Target, a FadR/GntR family transcriptional regulator from Alphaproteobacteria: MQASDDNVRSYILSAIEAGTYPAGGRLPTERAMSDMLAVGRGAVRSALARLEGEGRIVRIAGSGTYVADQKGSAIDLSEETSPLQVMEARLTLEPPLVRLVAANATGADFSQMEQCIRSGAAAGSIDQFEHWDAAFHEAIAFATHNPIIIATYKLVTHARNNGTWGALKRKTLTDAARAAYQQDHEEILEALRQRDIEAAEAALRDHLVAIRVALLGH

Starting design, a 70-residue minibinder: GPLTEQERKEVLEDFYILIFDAVQEHRQDPDYTPEELRAFIDAVLALAAPYFASEAEKEAFLARVRELLQ

Here is the predicted structure of the unmutated complex.
Amino acid sequence: MQASDDNVRSYILSAIEAGTYPAGGRLPTERAMSDMLAVGRGAVRSALARLEGEGRIVRIAGSGTYVADQKGSAIDLSEETSPLQVMEARLTLEPPLVRLVAANATGADFSQMEQCIRSGAAAGSIDQFEHWDAAFHEAIAFATHNPIIIATYKLVTHARNNGTWGALKRKTLTDAARAAYQQDHEEILEALRQRDIEAAEAALRDHLVAIRVALLGH
Amino acid sequence: GPLTEQERKEVLEDFYILIFDAVQEHRQDPDYTPEELRAFIDAVLALAAPYFASEAEKEAFLARVRELLQ
């Protein structure tokens, strides 16, 4: 995914330089770029997220993606944050969400969390496992049904796209670690299904602490 | 060279990930219409078709997509 998103990013930058996509002009959709460049849509999304963080493009919800008129001043969270900062954000933001999940989640929300767990267990590569791990935690945020919380948590998901995070996960996601994390996910989901706020919060916090220790040594 | 069995299954999983991400985007973006989602899913399924090793594998993949759309 990283090499493919570098290729997508390079293509877009070259097309901007060549005038194919002029300042203020609309870029092709993520799907169209995926088809045109023969890359996964995840790679296109990653490249667009990086370019948006660099100020080279602007995403306008409901309208599309556009070439920025001026050099960006926005921080690219995927390039400007550390794994420590990602874990600080997760430990601060994720465990308290369980109260809102208990209040608002539907059966469809739990089914989606379960799908993420099953897909992670079946993942054929570390990068696919990492996708499903991130999707599981994002599904918890989605299950709050609070658009502010969802939008805020997407910043965390974006920050997990950095190269340092990916490299640490590849080093630390042994077979044993993946199995332990999937067991943790099952415990969290079961506690959420039972609407047992205290058990869910503790399980999620303990899970995140275990990840922090694995990645950072503390 | 030809894909190993593991590489083929990884390719199928990448196609499923594309569908999963599109469904999430559709749910979060009011301007991403059901018609656009259906067209995208159909296109991905057409691209995935040569990678199914059996009708059973294809049906398992489709069941997974249907479950996601519930």
């Amino acid at each position: 995914m990283q090499a493919s998103d570098d290729n997508v990013r390079s293509y877009i930058l070259s097309a901007i330089e060549a005038g194919t996509y002029p300042a203020g002009g609309r870029l092709p959709t993520e799907r169209a770029m995926s088809d045109m460049l023969a890359v996964g849509r995840g790679a296109v999304r990653s490249a667009l997220a990086r370019l948006e963080g660099e100020g080279r493009i602007v995403r306008i919800a409901g309208s599309g993606t556009y070439v920025a008129d001026q050099k960006g001043s926005a921080i690219d969270l995927s390039e400007e944050t550390s794994p420590l900062q990602v874990m600080e954000a997760r430990l601060t933001l994720e465990p308290p969400l369980v109260r809102l999940v208990a209040a608002n989640a539907t059966g469809a929300d739990f089914s989606q969390m379960e799908q993420c767990i099953r897909s992670g267990a079946a993942a054929g590569s570390i990068d696919q496992f990492e996708h499903w791990d991130a999707a599981f935690h994002e599904a918890i945020a989605f299950a709050t049904h609070n658009p502010i919380i969802i939008a805020t948590y997407k910043l965390v998901t974006h920050a997990r796209n950095n190269g340092t995070w990916g490299a640490l996960k590849r080093k630390t996601l042994t077979d044993a670690a993946r199995a332990a994390y999937q067991q943790d996910h099952e415990e969290i989901l079961e506690a959420l299904r039972q609407r047992d706020i205290e058990a869910a919060e503790a399980a999620l916090r303990d899970h995140l602490v275990a990840i922090r220790v694995a990645l950072l040594g503390h | 060279g030809p894909l190993t069995e593991q590489e083929r299954k990884e390719v199928l999983e990448d196609f499923y990930i594309l569908i999963f991400d599109a469904v999430q985007e559709h749910r979060q973006d009011p301007d991403y219409t059901p018609e656009e989602l259906r067209a995208f899913i159909d296109a991905v399924l057409a691209l995935a078709a040569p990678y199914f090793a059996s009708e059973a594998e294809k049906e398992a993949f489709l069941a997974r997509v249907r479950e996601l759309l519930q």

The site is a mostly helical face of the target. Cys116, His131, Trp132 and Ala135 form its center, bordered by Gln112, Gln115, Arg118 and Ser119. Gly124 and Gln128 mark one end, and Phe142 the other. The binder lays helix 1 along this face, with its Tyr16, Ile17 and Phe20 over the center, while helix 3 reaches the border. All structures and binding effects here are computed and would need confirming by experiment.

## Candidate 1: positions 27 and 39

The way I read the prediction, Arg27Thr/Ala39Ser is a loss for binding. Binder Arg27, on helix 1, hydrogen-bonds to target Gln112, and threonine may be too short to do so. Binder Ala39, on helix 2, has no steady contact. The variant cannot be placed reliably, so that explanation is tentative. The starting design remains the baseline.

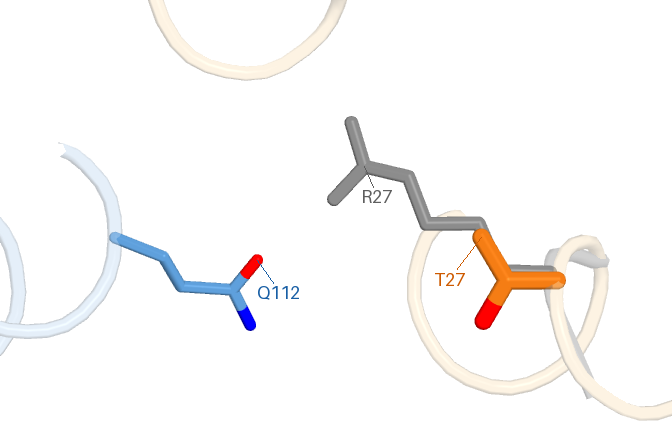
Arg27Thr overlaid on the earlier pose, with the old side chain gray, the new one orange and target Gln112 blue. The close-ups each come from a single predicted structure, whose polar contacts are dashed; the text follows the consensus of the predictions, so the two can differ.

## Candidate 2: positions 16 and 28

The Tyr16Phe/Gln28Tyr variant's predicted affinity for the target increases. Where binder Gln28 only rests against target Phe142, the tyrosine also reaches His145 and Ile150 and hydrogen-bonds to Asp109 and the Phe142 backbone. Binder Phe16 stays against target Trp132 but, lacking a hydroxyl, gives up the bond to Gln115.

As the pose shifts, binder Phe20 and Arg27 leave target Gln112, and the arginine forms a salt bridge with target Asp109. The broader coverage at position 28 probably drives the gain, though neither swap is tested alone. Both enter the baseline.

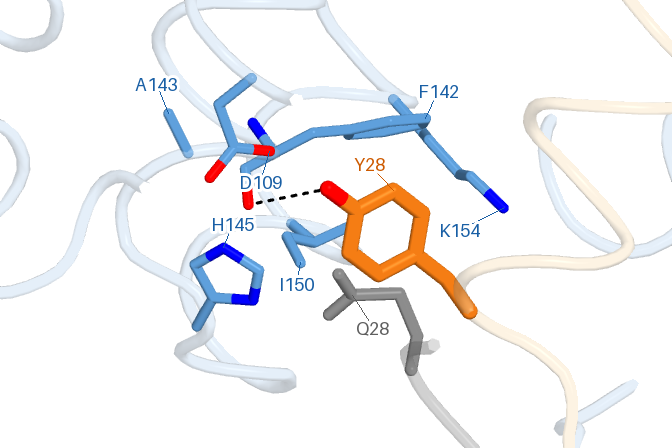
Gln28Tyr among target Asp109, Phe142, His145 and Ile150.

## Candidate 3: position 10

For the Glu10Leu variant, the modelled interface binds better. This helix 1 position keeps its backbone hydrogen bond to target Gln128, while its packing moves from Gln128 to Gly124. A nonpolar side chain plausibly lies against that loop glycine more comfortably than a carboxylate, which prefers water.

Elsewhere, binder Phe20 regains target Gln112. Binder Arg27 and Tyr28 lose their bonds to target Asp109, and the tyrosine leaves target His145. Leu10 is carried forward.

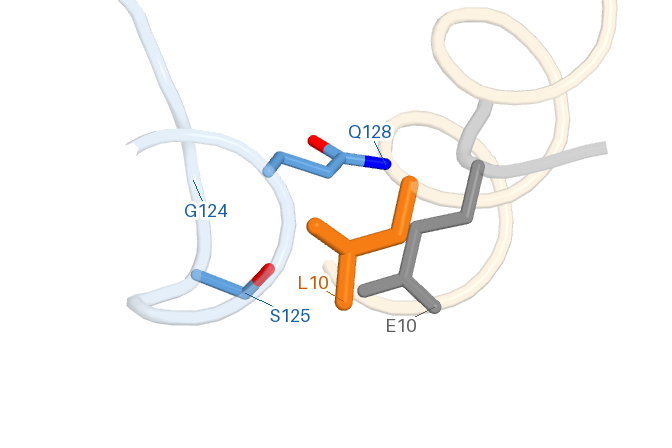
Glu10Leu beside target Gly124, Ser125 and Gln128.

## Candidate 4: positions 18, 24 and 44

Leu18Ala/Gln24Ser/Val44Thr has essentially no predicted effect on binding. Binder Ser24 keeps the glutamine's hydrogen bond to target Gln112 and its contact with Phe142, suggesting that a small polar group suffices. Binder positions 18 and 44 stay off the interface. The pose moves, and binder Tyr28 loses its bond to the target Phe142 backbone. The baseline stands.

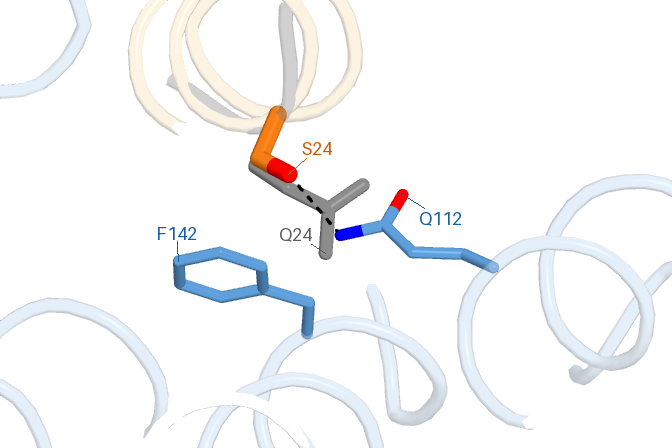
Gln24Ser near target Gln112 and Phe142, with the old binder overlaid on the new pose.

## Candidate 5: positions 20, 27 and 64

Predicted affinity following Phe20Lys/Arg27Glu/Arg64His falls far below the baseline's. Binder Phe20 normally nestles among target Gln112, Cys116, Trp132 and Ala135, where burying a lysine's charge is probably costly. The two arginines supply hydrogen bonds to target Gln112 and Ser119. With no dependable pose for the variant, the loss cannot be divided among the swaps, and none is kept.

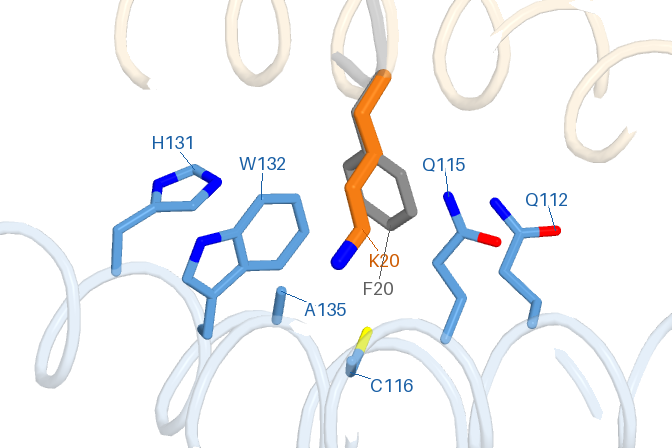
Phe20Lys overlaid on the earlier pose, among target Gln112, Cys116, Trp132 and Ala135.

## Candidate 6: positions 10, 14 and 66

As I see it, Leu10Asn/Asp14Asn/Arg66Glu is a large predicted loss for binding. Both asparagines preserve hydrogen bonds to target Gln128, but the leucine's contact with Gly124 disappears. In the shifted pose, binder Tyr28 also loses its bond to the target backbone. Lost nonpolar packing may contribute, as may the charge reversal at binder position 66, although it has no steady contact. The baseline is unchanged.

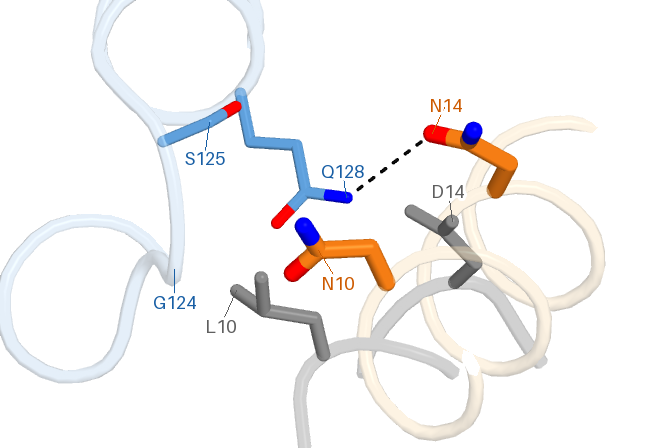
Leu10Asn/Asp14Asn beside target Gly124, Ser125 and Gln128.

## Candidate 7: positions 24, 44 and 58

The Gln24Ser/Val44Thr/Lys58Met variant's computed affinity is roughly maintained. Binder Ser24 retains only the hydrogen bond to target Gln112, and the other swaps lie off the interface. The binder resettles so that its Asp21 bonds to target His131 while its Tyr28 releases the target Phe142 backbone, changes that may cancel. The swaps are not adopted.

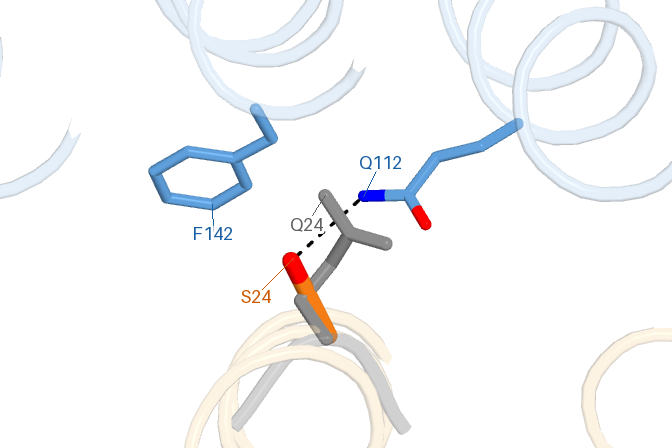
Gln24Ser with target Gln112 and Phe142.

## Candidate 8: positions 16, 20 and 28

For the Phe16Gly/Phe20Tyr/Tyr28Asn variant, the interface is predicted to bind far worse. No reliable pose emerges, leaving only the old contacts to reason from. Glycine removes a ring from target Trp132 and may loosen helix 1, tyrosine brings a hydroxyl to the largely nonpolar center, and asparagine removes the ring covering target Phe142 and Ile150. All are dropped.

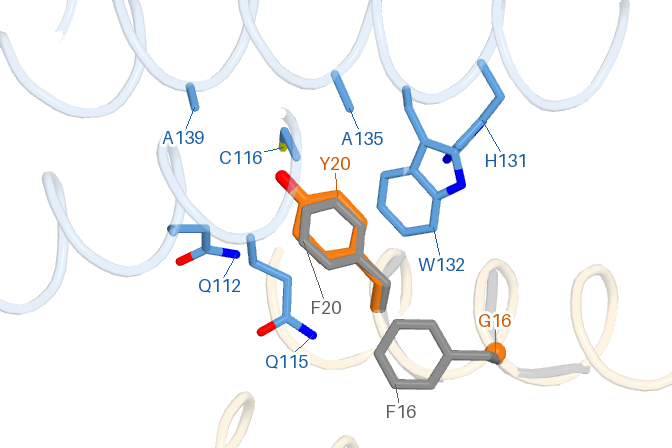
Phe16Gly/Phe20Tyr overlaid on the earlier pose, near target Gln115, Cys116, Trp132 and Ala135.

## Candidate 9: positions 24, 32 and 56

Gln24Ser/Tyr32Ile/Ala56Glu improves predicted binding. Binder Ser24 again holds target Gln112, while binder Ile32, in a loop, and Glu56, on helix 3, make no steady contact. With a change of pose, binder Asp21 bonds to target His131. Binder Tyr28 exchanges target Ile150 and the Phe142 backbone bond for contact with His145 and a hydrogen bond to Asp109.

Earlier combinations containing Gln24Ser come out neutral, so the other swaps may help indirectly, but none is isolated. All three join the baseline.

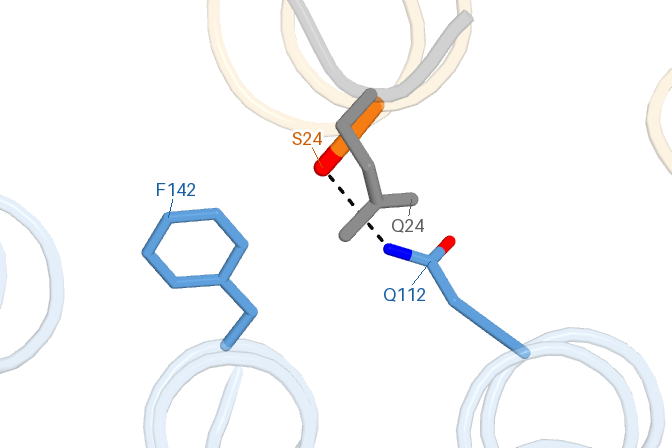
Gln24Ser facing target Gln112 and Phe142.

## Candidate 10: positions 18, 28 and 64

Following Leu18Trp/Tyr28Asn/Arg64Tyr, expected affinity decreases sharply from the baseline. Asparagine probably cannot span target Asp109, Gln112, Phe142 and His145 as binder Tyr28 does. The swap at 64 replaces the partner of target Ser119, and the one at 18 adds bulk outside the existing interface. The variant's placement is too uncertain to describe new contacts, and it is set aside.

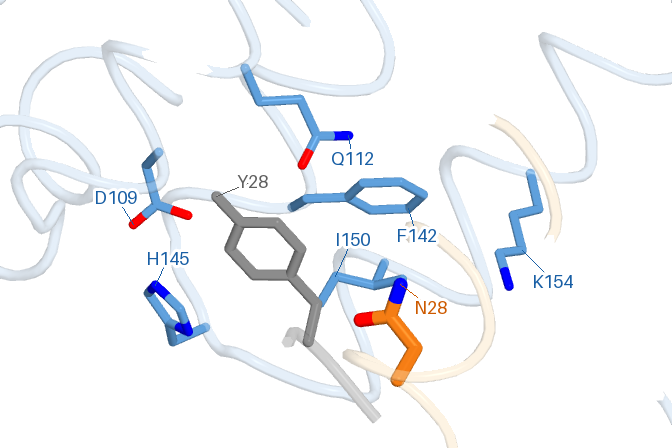
Tyr28Asn with target Asp109, Gln112, Phe142 and His145.

## Candidate 11: positions 16, 44 and 47

To my eye, Phe16Tyr/Val44Thr/Leu47Gln is a predicted gain for binding. Restoring binder Tyr16 recovers the hydrogen bond to target Gln115 while keeping a ring against Trp132, a natural fit where the nonpolar center meets a polar border. The helix 2 swaps make no steady contact, but the pose changes and they may share the credit. This becomes the baseline.

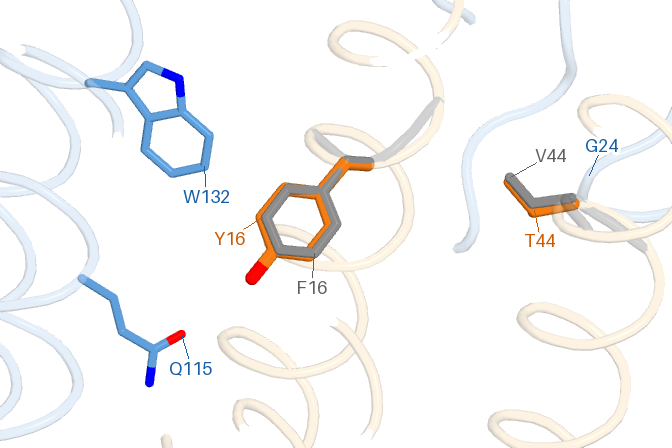
Phe16Tyr/Val44Thr with target Gly24, Gln115 and Trp132, the old binder overlaid on the new pose.

## Candidate 12: positions 15, 20 and 28

The Phe15Tyr/Phe20Leu/Tyr28Lys variant's predicted affinity drops steeply. Binder Phe15 is not a contact residue, but the other swaps take aromatic rings away from target Trp132 and Phe142. Leucine, though nonpolar, may fill the center less well, and lysine offers no flat face. Without a trustworthy pose these remain inferences. The baseline holds.

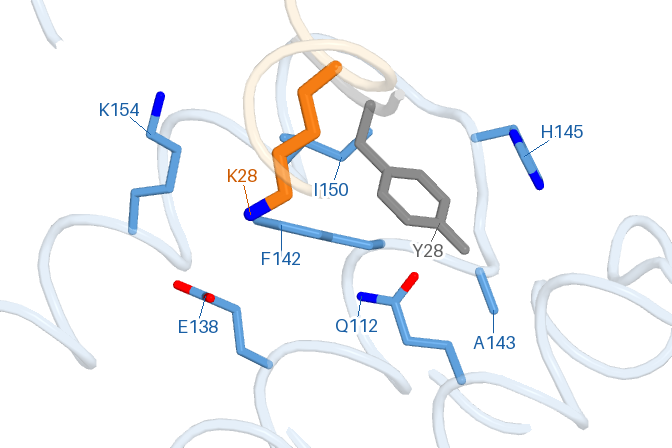
Tyr28Lys overlaid on the earlier pose, near target Phe142, His145, Ile150 and Lys154.

## Candidate 13: positions 13 and 32

For the Glu13Met/Ile32Lys variant, the computed interface binds worse. In an altered pose, binder Met13 still touches target Gln128 and Trp132 and adds Ser119 and Ala122, but lacks the glutamate's hydrogen bond to the tryptophan. That bond may be worth more than the added packing, although an indirect effect of binder Lys32, which stays off the target, is possible. Neither swap is kept.

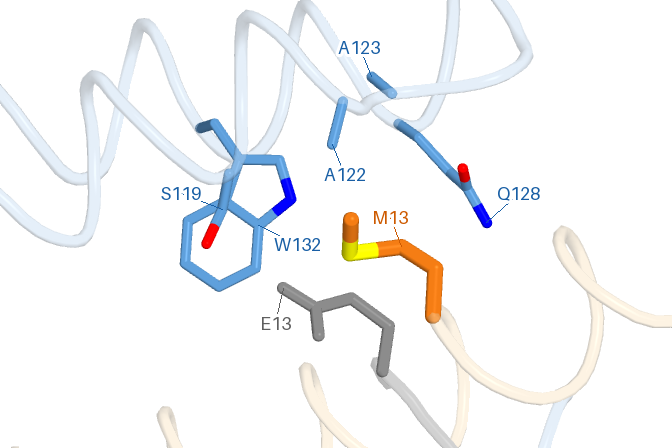
Glu13Met among target Ser119, Ala122, Gln128 and Trp132.

## Candidate 14: positions 22 and 28

Ala22Asn/Tyr28His greatly weakens predicted binding. Binder His28 touches target Phe142 but misses Asp109 and His145, suggesting that the smaller ring lacks the reach. Binder Asn22 only grazes target Gly42 and Arg45. The shifted pose also costs binder Glu13 its packing against target Trp132, and binder Asp29 the salt bridge it makes to target Lys154 in the baseline. Both swaps are discarded.

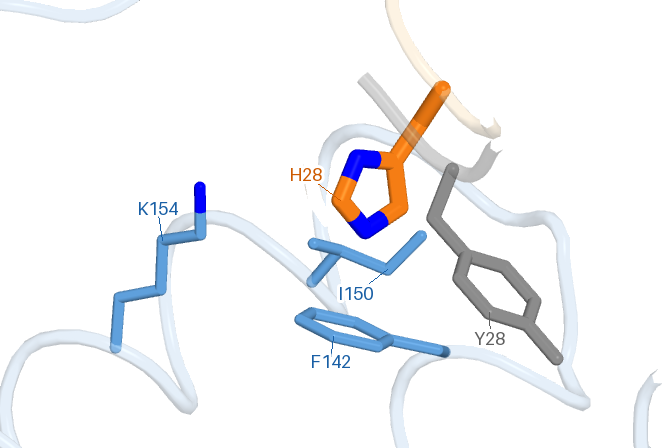
Tyr28His near target Phe142, Ile150 and Lys154, with the old binder overlaid on the new pose.

## Candidate 15: position 17

Modelled affinity following Ile17Ala, with the baseline as reference, decreases greatly. Alanine still contacts target His131 and Trp132, yet the binder moves and its Glu13 loses both target Gln128 and Trp132, hydrogen bond included. This lone swap suggests that isoleucine's bulk both fills the center and seats helix 1 so that the residue one turn away can engage. The binder keeps Ile17.

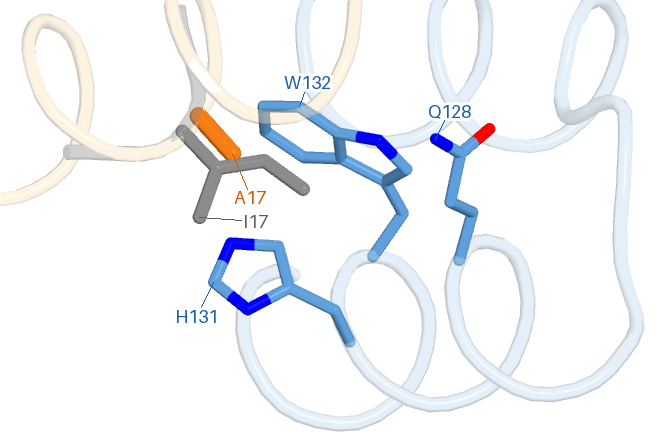
Ile17Ala with target Gln128, His131 and Trp132.

## Candidate 16: positions 11 and 28

I read Val11Ile/Tyr28Asn as a large loss for predicted binding. Binder Asn28 touches target Phe142 and Ile150 but gives up Asp109 and His145, and the new pose breaks the salt bridge from binder Asp29 to target Lys154. Val11Ile is conservative and off the interface, making the missing tyrosine the likelier cause. The baseline stays.

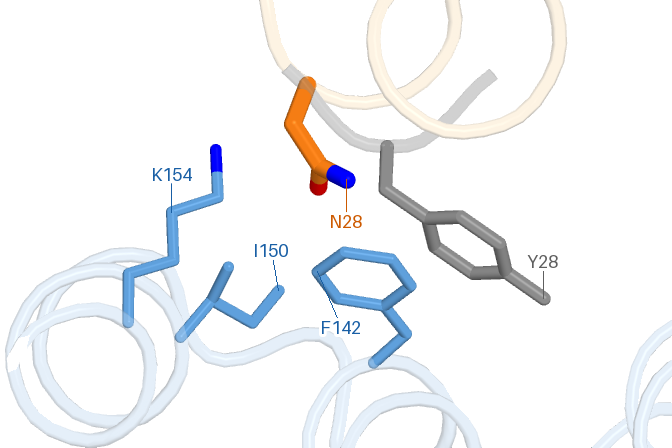
Tyr28Asn near target Phe142, Ile150 and Lys154, with the old binder overlaid on the new pose.

## Candidate 17: positions 9, 10 and 14

The Lys9Gln/Leu10Asp/Asp14Asn variant's expected affinity decreases. Hydrogen bonds from binder positions 10 and 14 to target Gln128 survive a shift in pose, and position 9 has no steady contact either way. Aspartate loses the leucine's contact with target Gly124, consistent with a nonpolar preference there, though the accompanying swaps may contribute. None is carried forward.

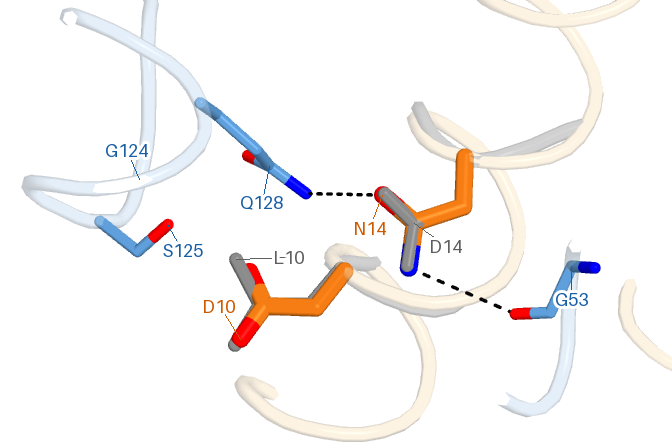
Leu10Asp/Asp14Asn near target Gly124, Ser125 and Gln128, with the old binder overlaid on the new pose.

## Candidate 18: positions 24, 36 and 40

For the Ser24Leu/Glu36Asp/Phe40Gln variant, the modelled interface binds far worse. Leucine's side chain cannot make the serine's hydrogen bond to target Gln112. Binder Glu36 and Phe40, on helix 2, have no steady target contact, but replacing a large hydrophobic residue with glutamine could destabilize the fold. No credible pose is available to separate these explanations, and the baseline is retained.

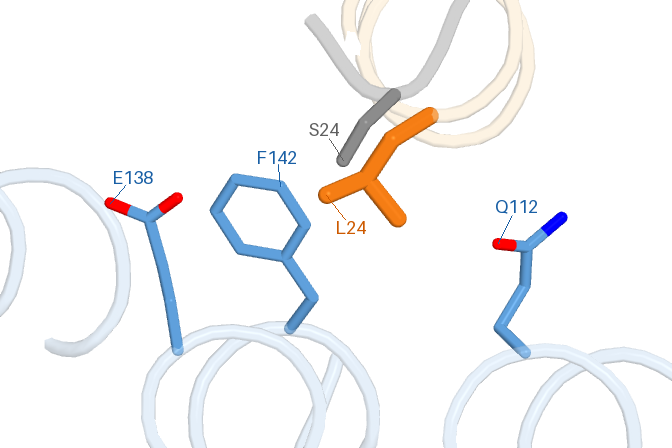
Ser24Leu with target Gln112, Glu138 and Phe142.

## The resulting design

The best design overall is candidate 11: GPLTEQERKLVLEDFYILIFDAVSEHRYDPDITPEELRAFIDATLAQAAPYFASEEEKEAFLARVRELLQ

It differs from the start by Glu10Leu/Gln24Ser/Gln28Tyr/Tyr32Ile/Val44Thr/Leu47Gln/Ala56Glu, position 16 having returned to tyrosine. It is predicted to bind far better than the start, with a confidently modelled interface.

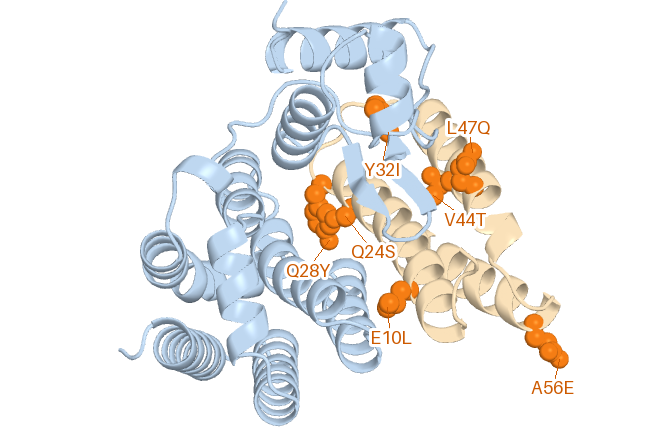
The final complex, with the target pale blue, the binder pale orange and side chains that differ from the start as orange spheres.

## What this target wants

The predictions favor a helix with bulky nonpolar residues at its middle: binder Ile17 against target His131 and Trp132, and binder Phe20 against target Cys116, Trp132 and Ala135. At the ends, they favor leucine at 10, against target Gly124, and tyrosine at 28, covering target Phe142 and His145 while bonding to Asp109. Only positions 10 and 17 are tested alone, so the other preferences are less certain.

Polar partners surround this strip in the favored design. Binder Glu13, Asp14, Tyr16 and Asp21 hydrogen-bond to target Trp132, Gln128, Gln115 and His131, respectively. Binder Ser24 and Arg27 share target Gln112, and binder Arg64 meets target Ser119. Acidic binder residues answer the target's positive charges, with Glu25 and Asp29 at its Lys154 and Glu67 at its Arg118.

The predictions argue against cutting binder position 17 down to alanine or putting a polar or acidic side chain at 10. Combinations that replace the binder's Phe20, Tyr28, Arg27 or Arg64, or remove its hydrogen-bonding groups at 13 or 24, are also predicted to bind worse and are best avoided.